# A nanobody against a bacterial response regulator

The target is a bacterial DNA-binding response regulator, possibly represented here by a single domain. The site spans three helices and neighboring loops and strands, with hydrophobic patches, an exposed glutamate and a serine-rich loop.

Target sequence: MRKQIRLLIVDDSPGYSELLKDSSDIWNEYYEVLVTHVATASEAVHQIAAGGAHVVMVDAHLSCINTLEFVKEVSCSSLPIVVMSEGCSTELDVTVREWGAADYIAKTADPDEVENTLMRLAELSTDTLHVH

Starting nanobody: QVQLVETGGGLVQAGGSLRLSCVASGGTSSIILMGWFRQAPGKERDFVAGISWKGGGTYYQDSVKGRFTISRDNAKNTVYLQMNSLKPEDTAVYYCKALVGDSNRPFSQSHVWGRGTLVTVSS

The two are predicted to dock like this:
Amino acid sequence: MRKQIRLLIVDDSPGYSELLKDSSDIWNEYYEVLVTHVATASEAVHQIAAGGAHVVMVDAHLSCINTLEFVKEVSCSSLPIVVMSEGCSTELDVTVREWGAADYIAKTADPDEVENTLMRLAELSTDTLHVH
Amino acid sequence: QVQLVETGGGLVQAGGSLRLSCVASGGTSSIILMGWFRQAPGKERDFVAGISWKGGGTYYQDSVKGRFTISRDNAKNTVYLQMNSLKPEDTAVYYCKALVGDSNRPFSQSHVWGRGTLVTVSS
């Protein structure tokens, strides 16, 4: 039974989340990643409050909310937030970490880079992740 | 060990207003988010509104935007839902909800529900 990770993608476009969903069952033989996609911060808060996300990945330029304020208000060790953006930016990487983001990923990253991030965060929580 | 108690439910005519309160006790410094859900008879619990504990950012389901306002008083550990322009379809049991984190363990979260308070909107 694989450990289960609930990944919530917050992005006003579904394309990247669909890519990750197509890859989630084969990323790691030890983890099952359940990908959920929502388009707005209010939908994200709904999902977080209703069922709990283990990790939230949020688009840096979400059209309906200031991503900085969302990260500052919600991010913590029990609910790590990863910021994602269309391209690589060292300046943005530094900035989002100062906001309290757990990590920063370019949306051009392949599933292996996302998997590495999820595994790093899961290693900090091995006792709370159960094989599914 | 966070506990939640809702008050303020009741019967109100359509177009009227009602204010719900939710008092949190126990380990409240670990709260990440608080919010309100509602459950109409025969339906699933549905999200109404949420508020971040640290920053006070507010988030609403589309059907209540402009009519409902969530707010907090951290000195009293209380979250409020001001409901204006009430409609019969707002009739439901309203539940307060807290998402509580374990600061030492990533992914370690507790989901705490209140007992609920009934709101009935008559036409």

Numbering runs sequentially along each chain and follows no antibody scheme. Every structure and every shift in binding described here is computed, with nothing measured. Each candidate is built on, and compared with, the best design so far, called the parent sequence.

## CDR3 and the target's C-terminal end

With P106I in place, predicted binding falls sharply. In the parent, Pro106 of CDR3 rests against the target's Leu124, while the candidate has no reliable docked arrangement. Proline restricts the backbone, so its removal may unsettle this version of the loop, though no contacts are available to confirm that.

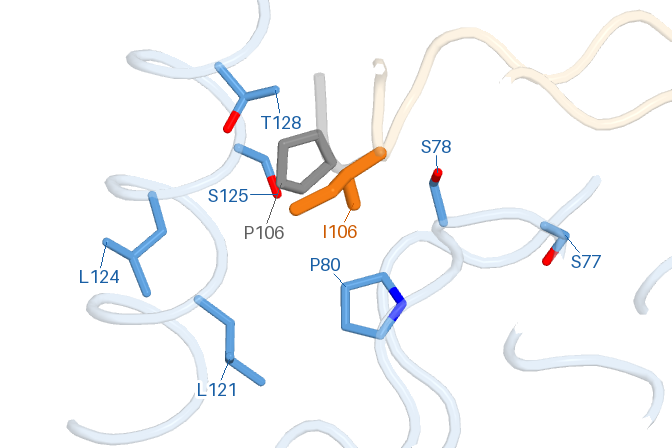
P106I near the target's Pro80, Leu124 and Ser125, with the old side chain gray, the new one orange and target residues blue. The close-ups each come from a single predicted structure, whose polar contacts are dashed; the discussion ignores those that don't recur across predictions.

Binding after R105L is predicted to be far worse than that of the parent sequence. The binder's Arg105 forms a salt bridge with the target's Asp127, and with leucine the complex cannot be modelled with confidence. A purely hydrophobic side chain may be poorly suited to this polar spot. The starting design remains the parent.

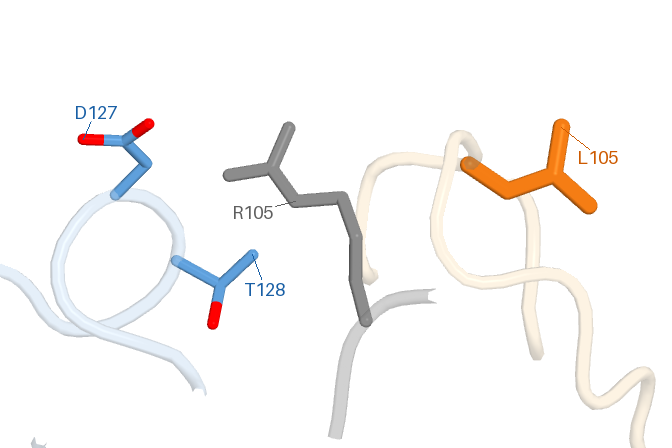
R105L superimposed on the parent's pose, near the target's Asp127 and Thr128.

## CDR2 around the target's Glu73

The pair G55N and G57S roughly matches the parent in predicted binding and is not kept. In CDR2, Gly55 only grazes the target's Glu73, whereas Asn55 packs against it and forms a hydrogen bond. Ser57, however, merely packs on Glu73 where Gly57 made a backbone hydrogen bond, and framework Tyr60 loses its bond to the target's Ser42. Gains and losses appear to cancel.

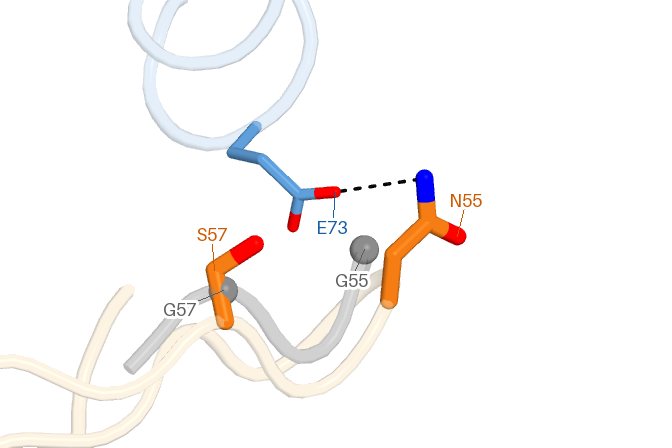
G55N and G57S beside the target's Glu73.

With G57S alone, predicted binding rises, and this candidate becomes the parent. Ser57 now hydrogen-bonds to the target's Glu73 in place of the glycine's backbone bond, and a small hydroxyl is a natural partner for a carboxylate. The binder's Tyr59 gives up its own bond to Glu73, while Arg105 and Pro106 gain packing on the target's Leu129 and Ser125, respectively. The comparison suggests that Asn55 offsets the serine's benefit in the previous candidate.

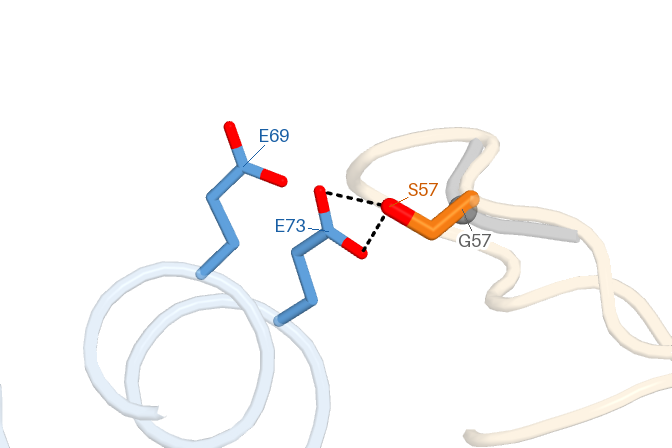
G57S near the target's Glu69 and Glu73.

Binding after G55E is expected to be much weaker than the parent's. The binder's Gly55 lies at the edge of the target's Glu73, and glutamate in its place leaves no convincing complex. Repulsion between the two carboxylates is a plausible cause, since neutral asparagine still allows docking.

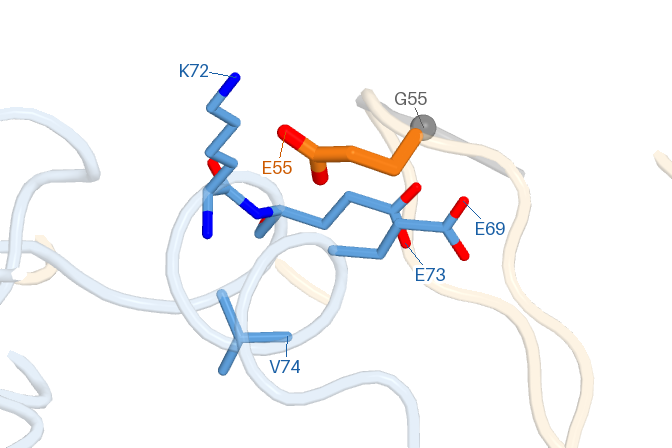
G55E superimposed on the parent's pose, near the target's Glu69, Lys72, Glu73 and Val74.

## CDR1 and the hydrophobic patches

The change I32T underperforms the parent by a wide predicted margin. Ile32 of CDR1 packs on the target's Val74, Cys76 and Leu79, but the smaller, more polar threonine reaches only Cys76. Despite some new contacts elsewhere, the binder's Leu33 leaves the target's Ile48, and its Asp102 and Ser108 lose backbone bonds to the target's Ser78. Ile32 appears to be a hydrophobic anchor that also helps seat neighboring loops.

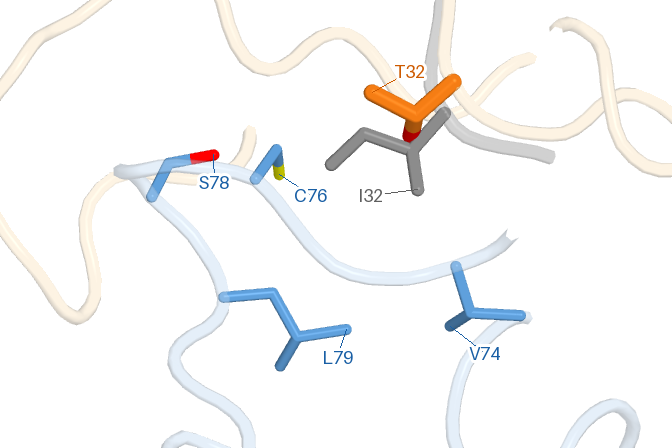
I32T beside the target's Val74, Cys76 and Leu79.

With L33I and G55D together, predicted binding drops steeply. In the parent, Leu33 packs on the target's Val45 and Ile48 and Gly55 skims its Glu73, while the candidate yields no dependable pose. Aspartate again places an acid near Glu73, and isoleucine's branching may alter the CDR1 fit, but the two effects cannot be separated. The G57S design stays the parent.

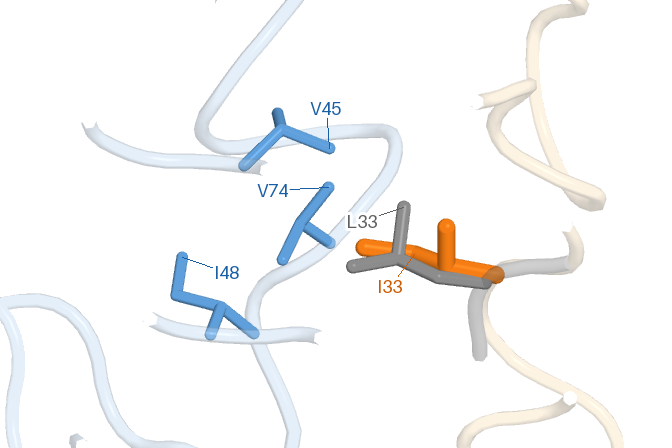
L33I superimposed on the parent's pose, near the target's Val45, Ile48 and Val74.

## CDR2 and CDR3 across the site

Binding after S57G and R105N is predicted to be worse than the parent's, so neither is kept. Gly57 returns to a backbone bond with the target's Glu73, and the binder's Tyr59 bonds to that glutamate again. Asn105 packs on the target's Ser125, whereas Arg105 reached Leu129. Undoing the helpful serine probably explains some of the decline, leaving asparagine's share uncertain.

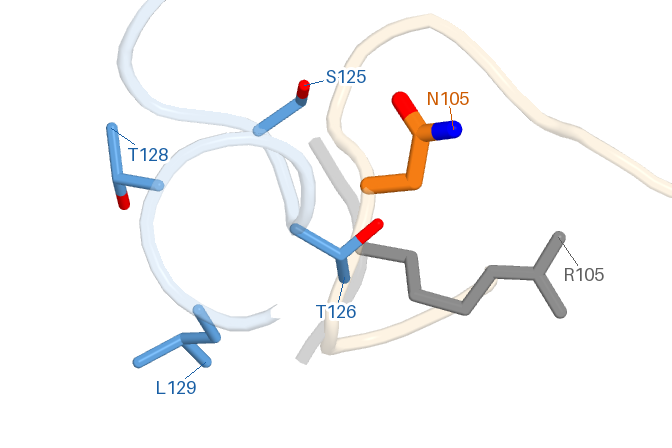
R105N near the target's Ser125, Thr128 and Leu129.

The combination of S52P and R105S outperforms the parent in the prediction and replaces it. The binder's Ser52 hydrogen-bonds to the target's Glu73, and Pro52 trades that bond for packing on both Glu73 and Val74. The binder's Gly56 gains a backbone bond to Glu73, perhaps because proline holds CDR2 in a suitable shape. Ser105 makes only glancing contact, so a long, charged side chain is evidently dispensable there. The new contacts cluster around CDR2, but neither change is tested alone.

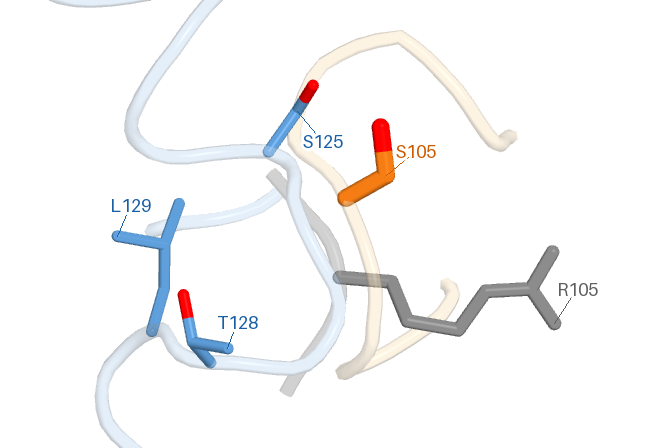
R105S near the target's Ser125, Thr128 and Leu129.

## CDR3 along the serine-rich loop

With G101S in place, predicted binding stays level, and the parent is retained. Gly101 of CDR3 scarcely meets the target's Ser78, while serine forms a hydrogen bond with it. The binder's adjacent Asp102 loses its backbone bond to the same residue, so one bond seems simply to replace another.

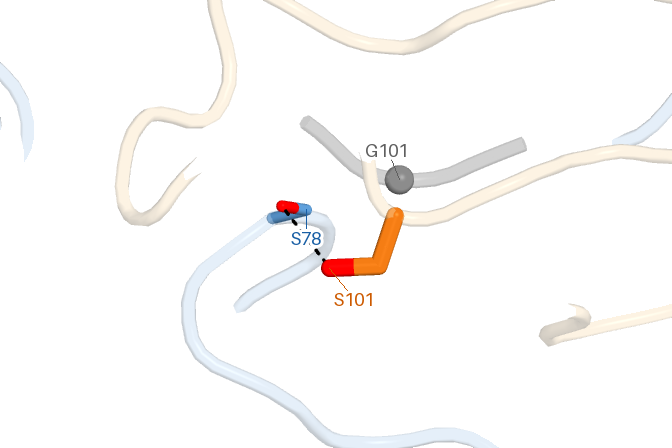
G101S beside the target's Ser78.

Binding after K54Q and S105Q is predicted to be on par with the parent's, and the pair is set aside. Lys54 of CDR2 packs on the target's Glu73, whereas glutamine loses the positive charge and most of that contact. Gln105 engages more than serine does, bonding through its backbone to the target's Ser78 and packing on Thr128. A loss in CDR2 may balance a gain in CDR3.

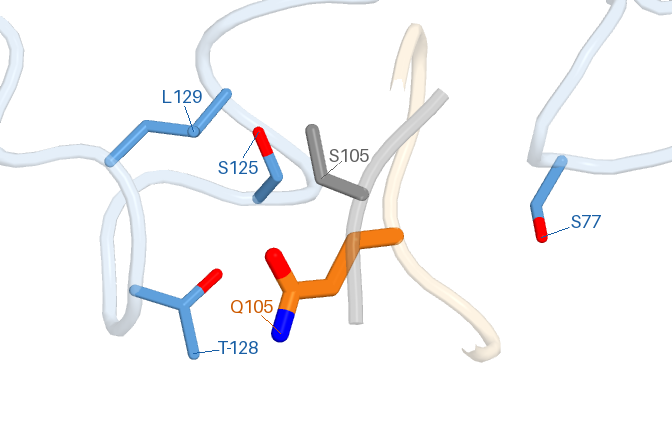
S105Q near the target's Ser77, Ser125, Thr128 and Leu129.

The pair N104G and P106I surpasses the parent in predicted binding and is carried forward. The binder's Asn104 has no stable target contact, but Gly104 makes a backbone bond to the target's Ser77. Where Pro106 lies on the target's Leu124 and Ser125, Ile106 packs against His54, Pro80 and Ala122 and forms a backbone bond to Ser125. The binder's Phe107 also reaches the target's Lys3 and Tyr31.

The same isoleucine fares badly in the starting design, so context matters. Glycine's flexibility may let the loop turn and bury it, although the changes already adopted, including neighboring Ser105, could also contribute.

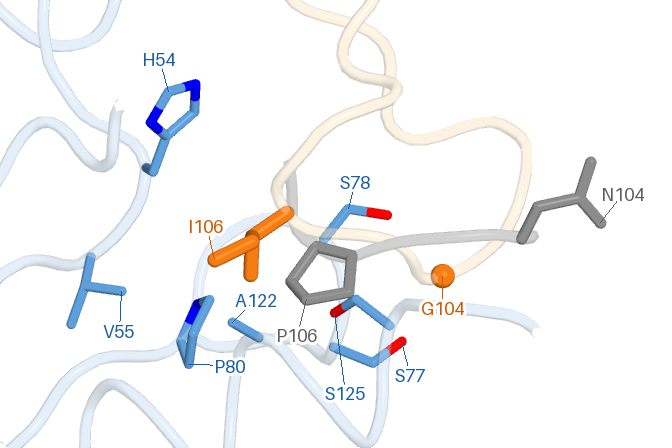
P106I and N104G among the target's His54, Ser77, Pro80, Ala122 and Ser125.

## The loop glycines and their surroundings

With G56Y and Y59K in place, predicted binding falls heavily, and no credible complex emerges. In the parent, Gly56 bonds through its backbone to the target's Glu73, and Tyr59 covers the target's Ala41, Ser42 and Val45. A bulky ring could distort the CDR2 turn, and lysine is a poor substitute for a flat aromatic surface, so either change could be responsible.

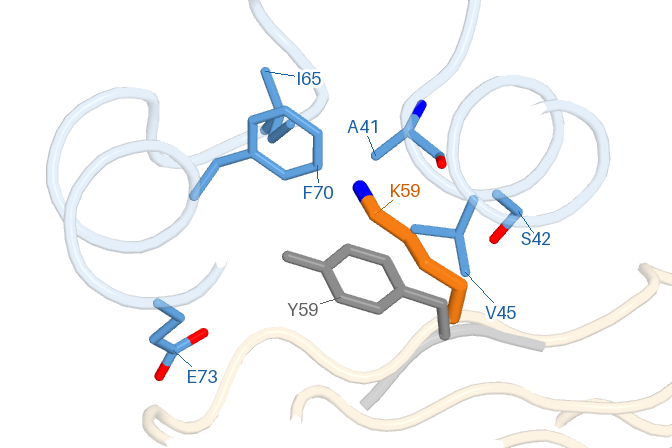
Y59K superimposed on the parent's pose, near the target's Ala41, Ser42, Val45 and Phe70.

Binding after G50P and G101I is expected to be far below the parent's. The new side chains pack on the target's Val45 and Ser78, respectively, which the glycines only brush. Established contacts pay the price: the binder's Ile32 leaves the target's Leu79, framework Phe47 leaves Val45, and Gly56 loses its bond to Glu73. The added bulk or stiffness seems to displace more useful interactions, and the parent stands.

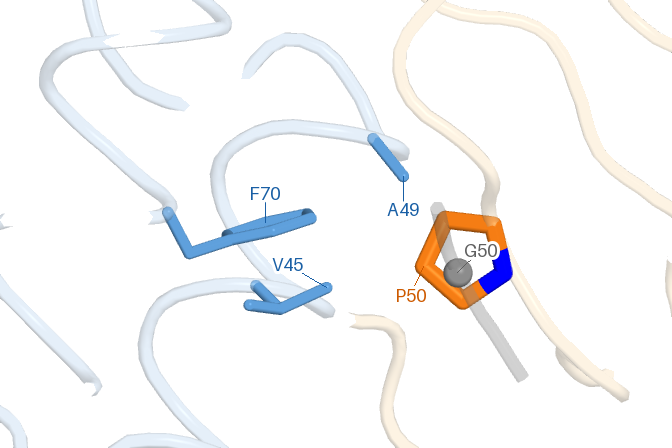
G50P near the target's Val45, Ala49 and Phe70.

The pair G55L and G104W underperforms the parent in the prediction and is not adopted. Unlike the glycine it replaces, Leu55 packs on the target's Glu73 and makes a backbone bond to it. Trp104 packs on the target's Ser77, exchanging glycine's backbone bond there for one to Ser125. These richer contacts do not explain the decline, which might reflect strain in loops that lose their glycines.

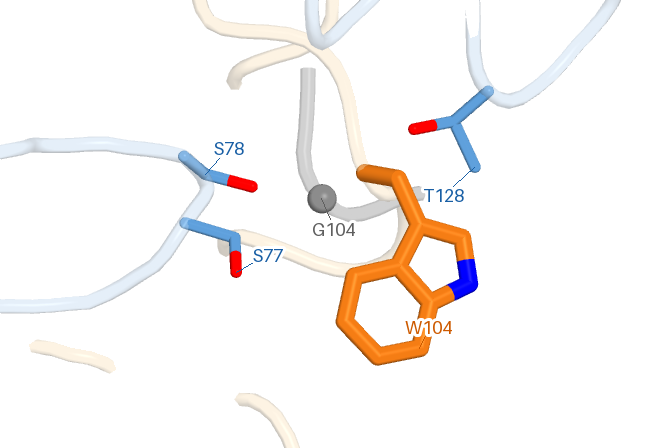
G104W near the target's Ser77, Ser78 and Thr128.

## What the target asks of a binder

The best design overall carries S52P, G57S, N104G, R105S and P106I. Its interface is modelled with confidence, and its predicted binding is far better than that of the starting nanobody.

Final nanobody: QVQLVETGGGLVQAGGSLRLSCVASGGTSSIILMGWFRQAPGKERDFVAGIPWKGGSTYYQDSVKGRFTISRDNAKNTVYLQMNSLKPEDTAVYYCKALVGDSGSIFSQSHVWGRGTLVTVSS

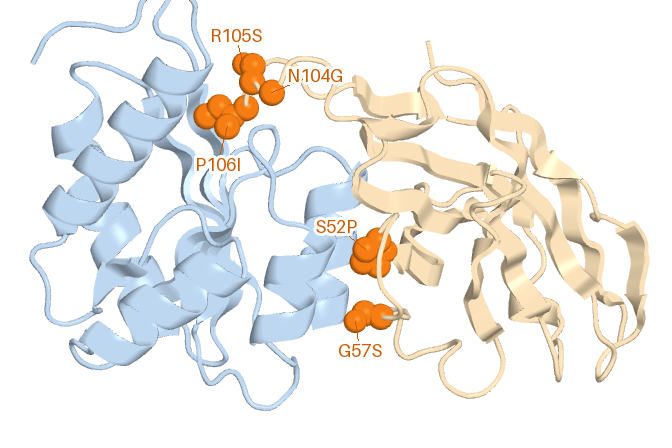
The whole final complex, with the target pale blue, the binder pale orange and side chains that differ from the start as orange spheres.

The predictions favor hydrophobic cover on the target's nonpolar patches. The binder's Ile32 sits on Cys76 and Leu79, while its Leu33, Phe37, Phe47 and Tyr59 line the target helix running from Ala41 to Ala50. Of these, position 32 has the clearest evidence for needing a sizeable nonpolar side chain.

Around the target's Glu73, they favor a compact CDR2 with hydrogen-bond donors: serine at 57 and glycine at 55 and 56, accompanied by Pro52 and Lys54. In CDR3, they favor Ile106 and Phe107 against the surface around the target's His54 and Ala122, in a loop that has glycine at 104 and a polar residue such as serine at 105.

The models argue against an acid at binder position 55, threonine at 32, leucine at 105 and isoleucine at 106 in the original loop. They also caution against filling glycine positions with bulky groups, since the added contacts bring no predicted gain in the combinations tried.